A minibinder for a NusG-like domain

A tyrosine stands on a helix of the target, a NusG-like N-terminal domain-containing protein from Vibrionaceae, with glutamates and a leucine around it. Nearby are strands with more aromatic residues and a charged loop. The binder is a 64-residue minibinder. All structures and binding outcomes here come from computation, not measurement.

Target: MKRWYLVYCKRNEQLRAYQHLTNQSVECFYPKIKVMKTIKSKIQLVEEPLSPSYMFVSFDDQQSLLFSAIRSTRGVVDFVRFGAYPKEVPAELVAALKSYDSLSDRKFAPIDRGVEMNNNGGIEVVFKETCGERREYLFLQMLYQYKSDVVVNNEN

Starting binder: MDLKEELEKVEEEMKNLKKEFDDFLAEVFEAGDTSKKSKEISLKYLKTKYALNEKYEKIKKKLQ

Computed backbone of the complex, before any changes:
């Protein structure tokens, strides 16, 4: 059974890690955002990773050797951990991020406080944040506090 | 002393920071803590992480 995890990527090596992991038949995903930039005096729409430090990976986690293979891949630093263990990411969160990514033709607009996200409120907030440290904080907060069918936080 | 010693000190700082940050996040985010204090602490860790990453890369380039 495949499950989703998160890896840290080396600075400026997210694409390299993506390519090497994909060559190992590991399913990879990282959210992107489209931004308007001036390049050679022209305004162009370019894609950037939402977070260049992180990438989602999916593999059969009953094959323990895959953890070592992924960890040793070029461009990968390590898994994001919860204590001693890599943190599993709910598949519903990954699916929600993929759906939002496919609709991310939105430009950076003035702050829009009319958040009608209904139950996915963390995703839009992350995509709208422009400060790198603050965006990473919101991204991590979303990952750790994402609620699905089962609520397992608060009461530990 | 030299650049290799400086790099080793930065690597140790990065390792210690990662451990402290991972432990902090596990406690705070799993508990659902959204206080301003916890947010400020998290942002301080992340700013330090970004600064250490930049320092590490600068030293590593000088050793090449």
């Amino acid at each position: 059974m495949k499950r989703w995890y998160l890896v840290y990527c080396k600075r400026n090596e997210q694409l390299r890690a993506y390519q090497h992991l994909t060559n190992q038949s590991v399913e990879c995903f990282y959210p992107k955002i489209k931004v308007m930039k001036t390049i050679k005096s022209k305004i162009q729409l370019v894609e950037e990773p939402l977070s260049p430090s992180y990438m989602f990976v999916s593999f059969d986690d009953q094959q323990s050797l895959l953890f070592s293979a992924i960890r040793s891949t070029r461009g990968v630093v390590d898994f994001v951990r919860f204590g001693a263990y890599p943190k599993e990411v709910p598949a519903e969160l990954v699916a929600a991020l993929k759906s939002y990514d496919s609709l991310s033709d939105r430009k950076f607009a003035p702050i829009d406080r009319g958040v009608e996200m209904n139950n996915n409120g963390g995703i839009e907030v992350v995509f709208k944040e422009t400060c790198g440290e603050r965006r990473e904080y919101l991204f991590l907060q979303m990952l750790y506090q994402y609620k699905s069918d089962v609520v397992v936080n608060n009461e530990n | 002393m030299d650049l290799k010693e400086e790099l080793e000190k930065v690597e140790e700082e990065m390792k210690n920071l990662k451990k402290e940050f991972d432990d902090f996040l596990a406690e705070v985010f799993e508990a659902g803590d959204t206080s301003k204090k916890s947010k400020e602490i998290s942002l301080k860790y992340l700013k330090t992480k970004y600064a250490l990453n930049e320092k590490y890369e600068k030293i590593k380039k000088k050793l090449q």

That tyrosine is the target's Tyr137. Each mutant is built on and compared with the template, the best design so far. The first template is the starting binder, which has no reliable modelled placement.

What do M14I and S42G do to the starting binder?

Result: The mutant is predicted to bind more tightly and becomes the template. It now has a defined position, yet Ile14 on its first helix makes no lasting contact, and Gly42 on the second only grazes target Tyr137. These contacts hardly explain the gain.

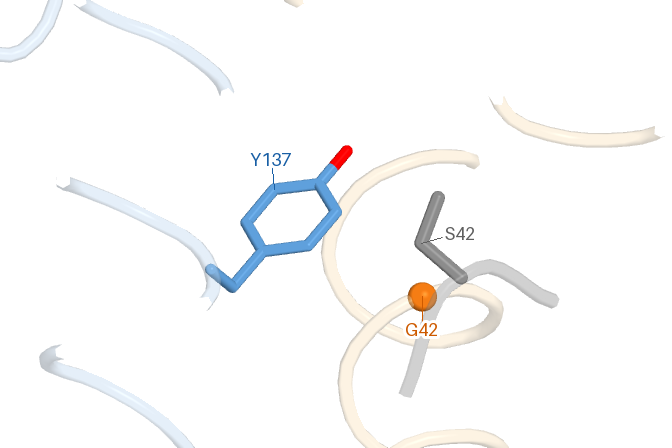
S42G near target Tyr137, with the old side chain gray, the new one orange and target residues blue. Each close-up shows one of several predicted models, with close polar atoms joined by dashes; the discussion ignores those that don't recur across predictions.

How does the template take E30F with L46W?

Result: Predicted binding is much weaker, and the mutant has no convincing placement. Binder Glu30 had no stable contact, whereas Leu46 lay against target Glu133, Glu136 and Tyr137. Tryptophan may be too bulky there, though either edit could be responsible.

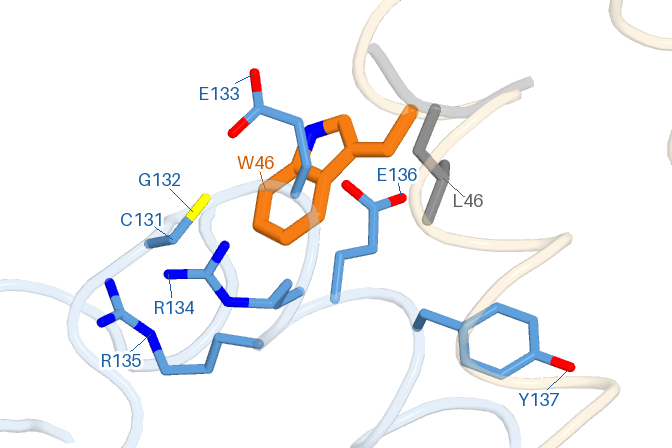
L46W overlaid on the earlier pose, beside target Glu133, Glu136 and Tyr137.

What happens with L46Y and K47N?

Result: This pair is predicted to bind far more weakly, with no dependable docking. A large ring again replaces binder Leu46, and Lys47, which rested on target Glu133, becomes shorter and uncharged. Crowding and lost charge attraction are both plausible.

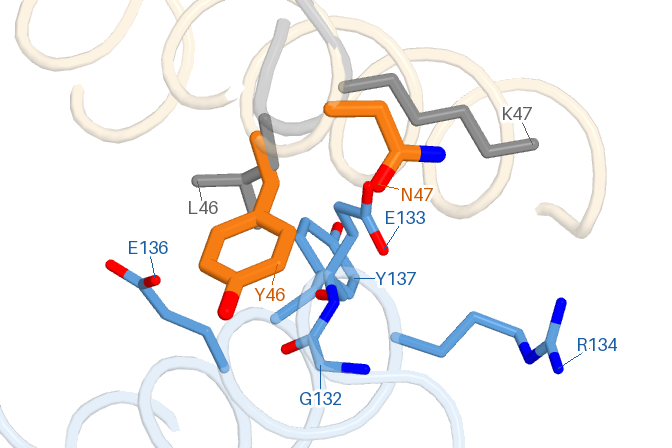
L46Y and K47N overlaid on the earlier pose, near target Glu133, Glu136 and Tyr137.

What comes of E30L and G32Q?

Result: Weaker binding is predicted, and the placement becomes uncertain. Neither binder residue held a steady contact, so the cause is unclear. Gly32 lies in the loop between the helices, where glycine's flexibility may help the turn.

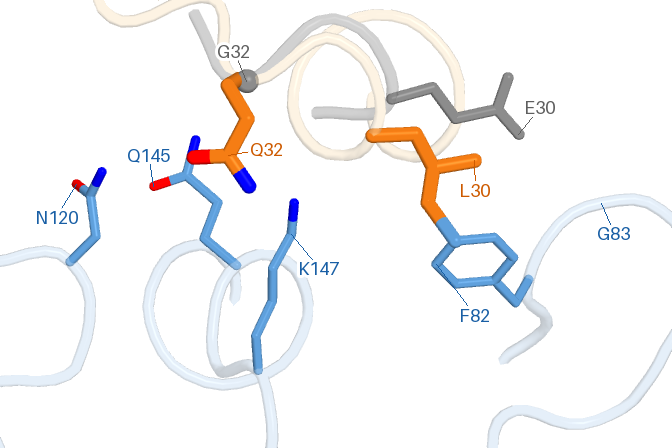
E30L and G32Q near target Phe82, Gly83 and Gln145.

Does E54D matter?

Result: Predicted binding is about the same, so the template stays. The edit shortens an acid on the binder's second helix, and neither form engages the target.

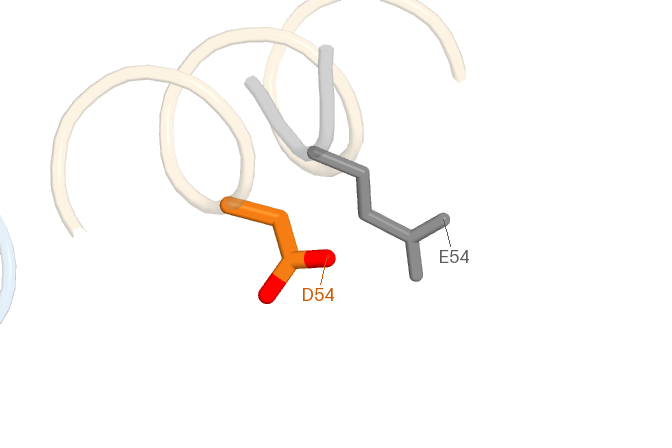
E54D, with no target residue close enough to draw.

How do K18A, F21L, L25A and L46N fare together?

Result: The mutant is predicted to bind much more weakly and cannot be placed reliably. In the template, Lys18 hydrogen-bonded to target Tyr8, Phe21 covered target Leu140, and Leu25 and Leu46 met target Tyr137. Smaller or more polar replacements probably strip away too much buried surface, but no single edit can be blamed.

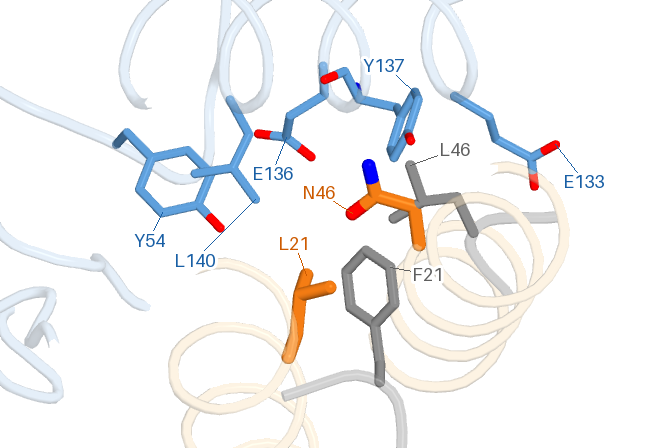
L46N and F21L near target Glu133, Tyr137 and Leu140.

What follows from K18H and K19Y?

Result: Tighter binding is predicted, and this becomes the template. The binder shifts position. His18 gives up the lysine's hydrogen bond to target Tyr8 but nestles against Tyr8, Val77 and Val80 and bonds to the Phe79 backbone. Binder Tyr19, where lysine was idle, bonds to target Asp78 and leans on Arg81. Rings with polar groups seem to suit this strand, offering both surface and hydrogen bonds. Binder Glu11 also gains a salt bridge to target Lys10, while Lys49 loses one to target Glu136.

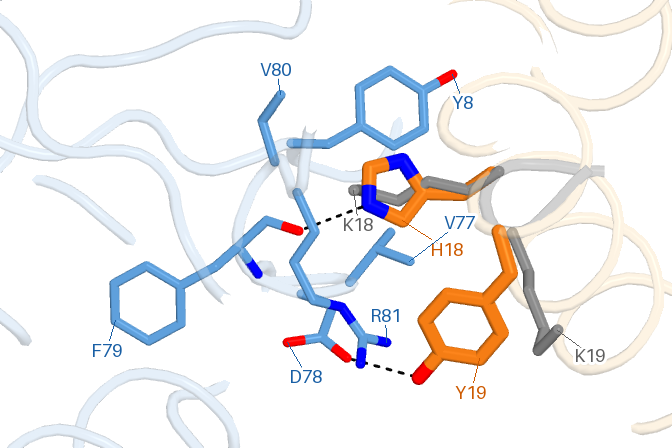
K18H and K19Y by target Tyr8, Asp78, Phe79 and Arg81, with the old binder overlaid on the new pose.

What is the effect of L43A?

Result: The prediction is essentially unchanged, and the edit is not kept. Binder Leu43 sat on target Glu133 and Arg134, while alanine merely brushes Glu133 and Tyr137. The leucine's contact appears dispensable, or is offset by small rearrangements elsewhere.

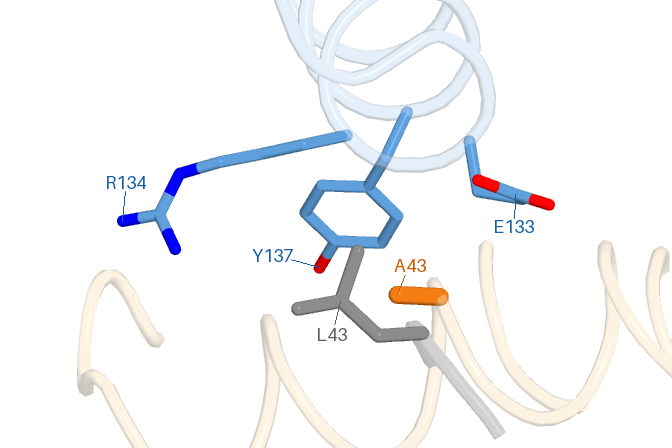
L43A beside target Glu133, Arg134 and Tyr137.

What about N53H with Y56E?

Result: These are predicted to bind more weakly. Binder His53 keeps the asparagine's hydrogen bond to target Tyr8 but lacks its bond to the Arg11 backbone. Binder Tyr56 touched target Lys10 and bonded to Glu13, and Glu56 holds neither. A looser grip on this loop may explain the decline.

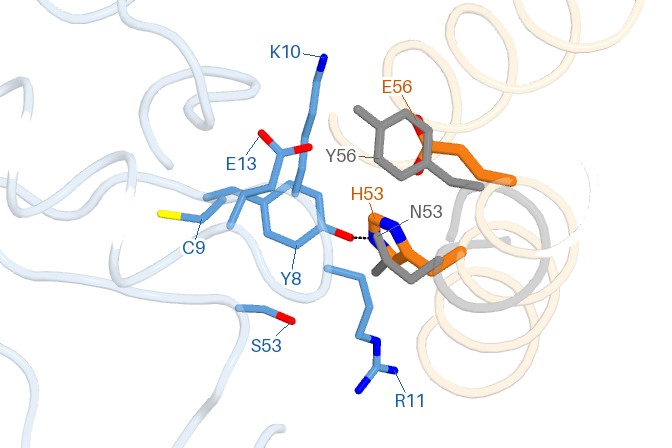
N53H and Y56E near target Tyr8, Lys10, Arg11 and Glu13.

How does D22W behave?

Result: On its own, this edit weakens predicted binding. Binder Asp22 hydrogen-bonded to the backbone of target Arg81. Tryptophan lies on target Tyr8 and Val80 instead, and binder His18 loses its bond to the Phe79 backbone. Exposed backbone here seems to prefer a small hydrogen-bond acceptor to extra bulk.

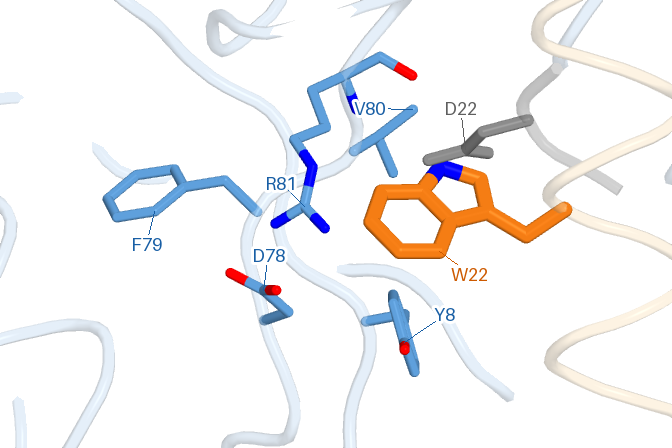
D22W beside target Tyr8, Val80 and Arg81.

Where do I14Y and H18L lead?

Result: The mutant is predicted to bind about as well, and the template stands. Binder Tyr14 leaves target Val77, which isoleucine touched, and skims Cys9 and Ser53. Binder Leu18 still covers target Tyr8 and Val77 but cannot bond to the Phe79 backbone. A new hydrogen bond from binder Asp22 to target Tyr8 may help compensate.

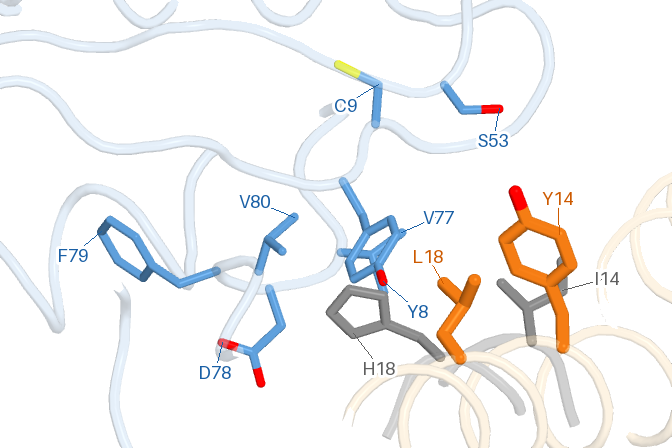
H18L and I14Y near target Tyr8, Cys9, Val77 and Phe79.

What do L25Q, L46F, K49L and E57H do in combination?

Result: Predicted binding weakens. Binder Gln25 abandons the leucine's hydrophobic contacts with target Phe82, Tyr137 and Leu140, touching Tyr144 instead. Binder Leu49 and His57 lose hydrogen bonds to target Tyr54 and Asn12, respectively. Binder Phe46 reaches further than leucine, onto target Tyr54 and Leu140, so a ring can fit here, but the losses seem to dominate.

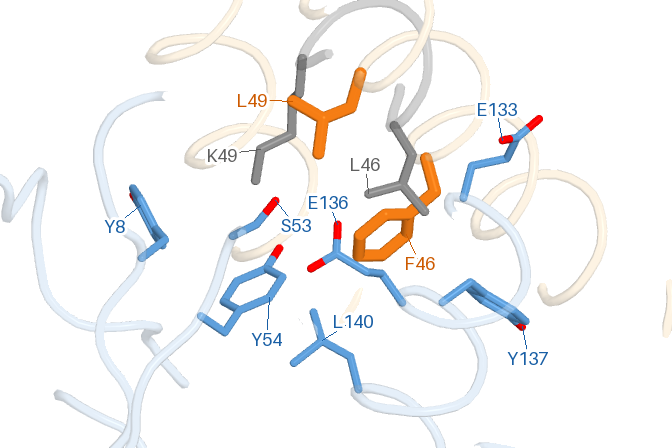
L46F and K49L near target Tyr8, Tyr54, Tyr137 and Leu140.

What does K49Q change?

Result: This single edit is predicted to bind much more tightly and gives the new template. Binder Gln49 stays against target Tyr8, without the lysine's hydrogen bond to Tyr54. On the other helix, binder Asp22 gains bonds to the backbone of target Phe82 and Gly83. A shorter, neutral amide may let the whole binder seat better, since the local contacts alone do not explain the gain.

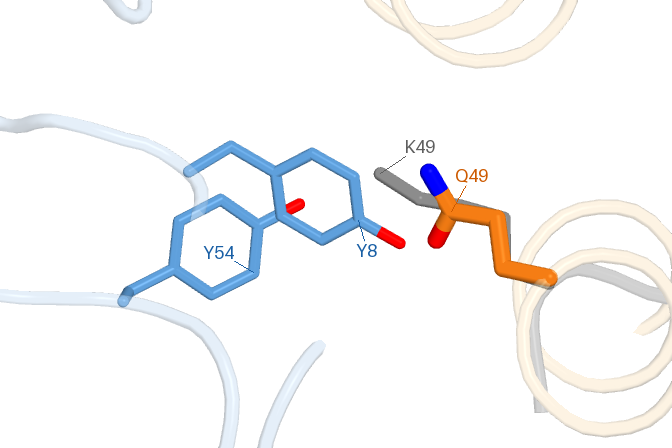
K49Q beside target Tyr8 and Tyr54.

How does the template respond to F29A, L46V, N53H and Y56D?

Result: The mutant is predicted to bind more tightly, and all four edits carry forward. Binder His53 keeps the asparagine's bonds to target Tyr8 and the Arg11 backbone while adding packing on Tyr8 and Lys10. Binder Asp56 forms a salt bridge with target Lys10, which tyrosine only touched, although it sits near the like-charged Glu13.

Binder Ala29 retains only target Tyr144 from the phenylalanine's broad patch, and Val46 keeps target Glu133 and Tyr137 but releases Glu136. A better fit to the charged loop may outweigh that lost surface. Since His53 also appeared in a mutant with weaker predicted binding, context evidently matters.

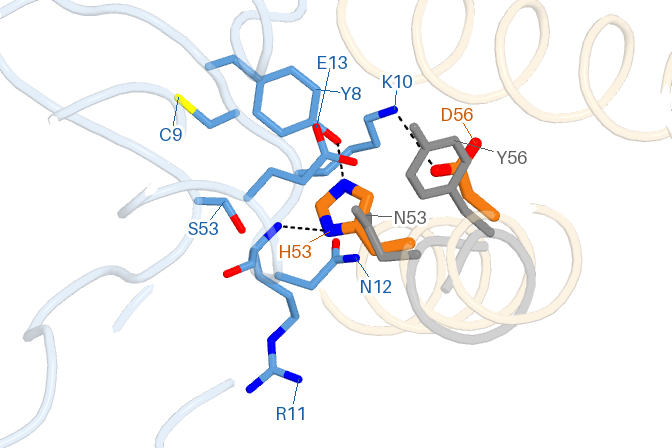
N53H and Y56D near target Tyr8, Lys10, Arg11 and Glu13.

What happens with I14L and A26L?

Result: The pair is predicted to bind more weakly. Binder Ile14 fitted against target Tyr8, Lys10 and Val77, whereas leucine scarcely reaches Tyr8. Binder Leu26 adds target Phe82 to the alanine's Tyr144 contact, but Asp22 loses its bond to the target's Arg81 backbone. Either disturbance could be the cost.

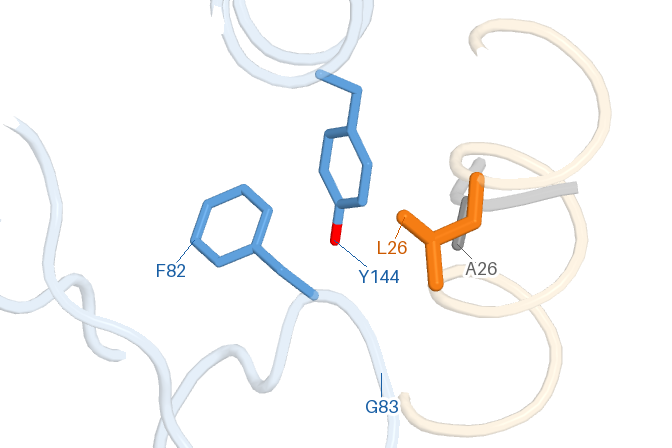
A26L beside target Phe82, Gly83 and Tyr144.

How do F24I, T34N, K39R and H53I turn out?

Result: Far weaker binding is predicted, with no trustworthy placement. Binder Phe24 grazed target Tyr137, Lys39 rested on it, and loop residue Thr34 had no steady contact. H53I is a likely contributor, because isoleucine cannot make the histidine's hydrogen bonds to target Tyr8 and Arg11.

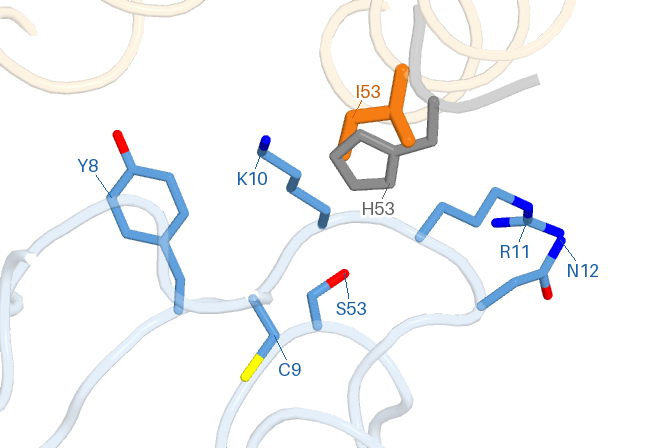
H53I near target Tyr8, Lys10 and Arg11.

Do V46I and K60N make a difference?

Result: Predicted binding holds level, and neither edit is kept. Binder Ile46 adds target Glu136 to the valine's contacts. Binder Asn60 gives up both a salt bridge to target Glu13 and an unfavorable approach to Lys10, changes that may cancel.

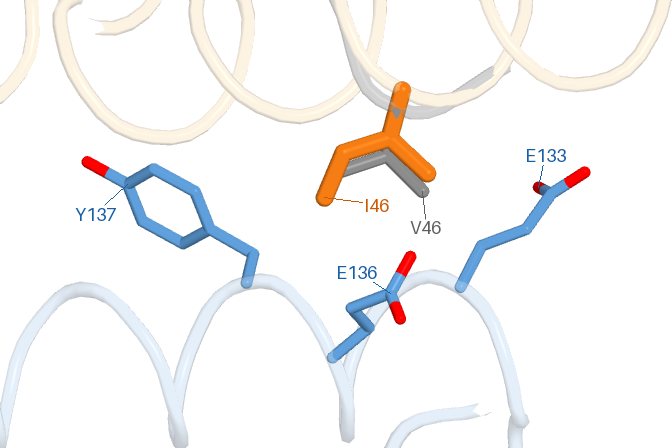
V46I beside target Glu133, Glu136 and Tyr137.

What comes of K15R and L25F?

Result: The mutant is predicted to bind more weakly. Binder Arg15 settles on target Val77, which lysine hardly touched, and Phe25 adds target Gln141 to the leucine's contacts. However, binder Ile14 slips off target Tyr8 and Lys10, and Phe21 off Tyr137. The larger side chains may nudge their neighbors out of place.

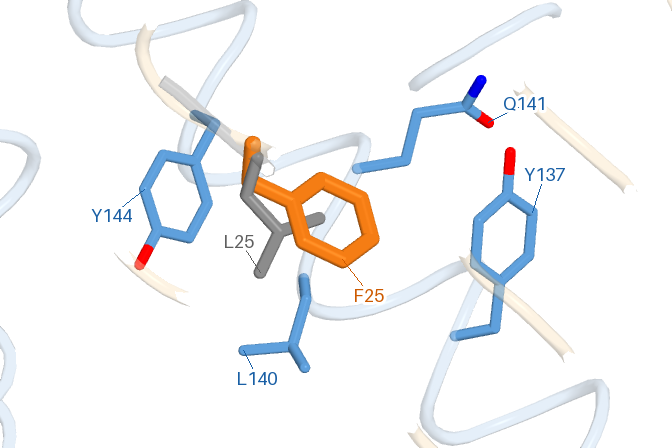
L25F among target Tyr137, Leu140, Gln141 and Tyr144.

And Q49D with H53E?

Result: Binding is predicted to be weaker. In this template, Gln49 hydrogen-bonds to target Tyr8 and Tyr54, while Asp49 loses both and faces the like charge of Glu136. Binder Glu53 keeps its bond to the target's Arg11 backbone but lets go of Tyr8. Releasing that tyrosine probably matters.

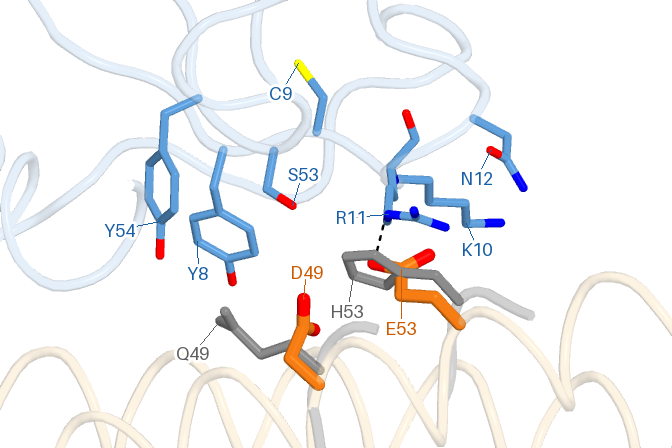
H53E and Q49D near target Tyr8, Arg11 and Tyr54.

The best design overall carries M14I, K18H, K19Y, F29A, S42G, L46V, K49Q, N53H and Y56D. It is predicted to bind far more tightly than the start, with a confidently modelled interface.

Final binder: MDLKEELEKVEEEIKNLHYEFDDFLAEVAEAGDTSKKSKEIGLKYVKTQYALHEKDEKIKKKLQ

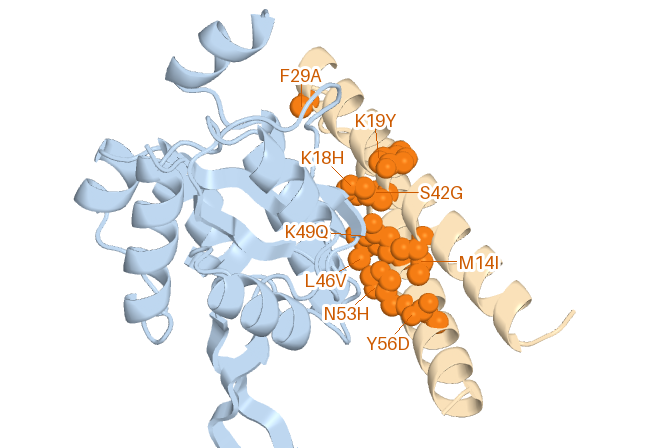
The final complex, with the target pale blue, the binder pale orange and side chains changed from the start as orange spheres.

The predictions favor a binder that surrounds target Tyr8, using isoleucine at binder position 14, histidine or perhaps leucine at 18, and neutral hydrogen-bonding side chains at 49 and 53. Gln49 is the clearest single gain. Binder Asp22 supplies a small acceptor for the backbone from target Arg81 to Gly83, while Tyr19 bonds to target Asp78.

On the target's helix, they favor hydrophobic Phe21 and Leu25 against Tyr137 and Leu140, with a modest aliphatic residue at binder position 46. Binder Glu11 and Asp56 complement target Lys10. Tryptophan at binder position 22 is disfavored. With less certainty, because they came alongside other edits, so are large rings at 46, departures from leucine at 25, and acidic or aliphatic residues at 49 and 53.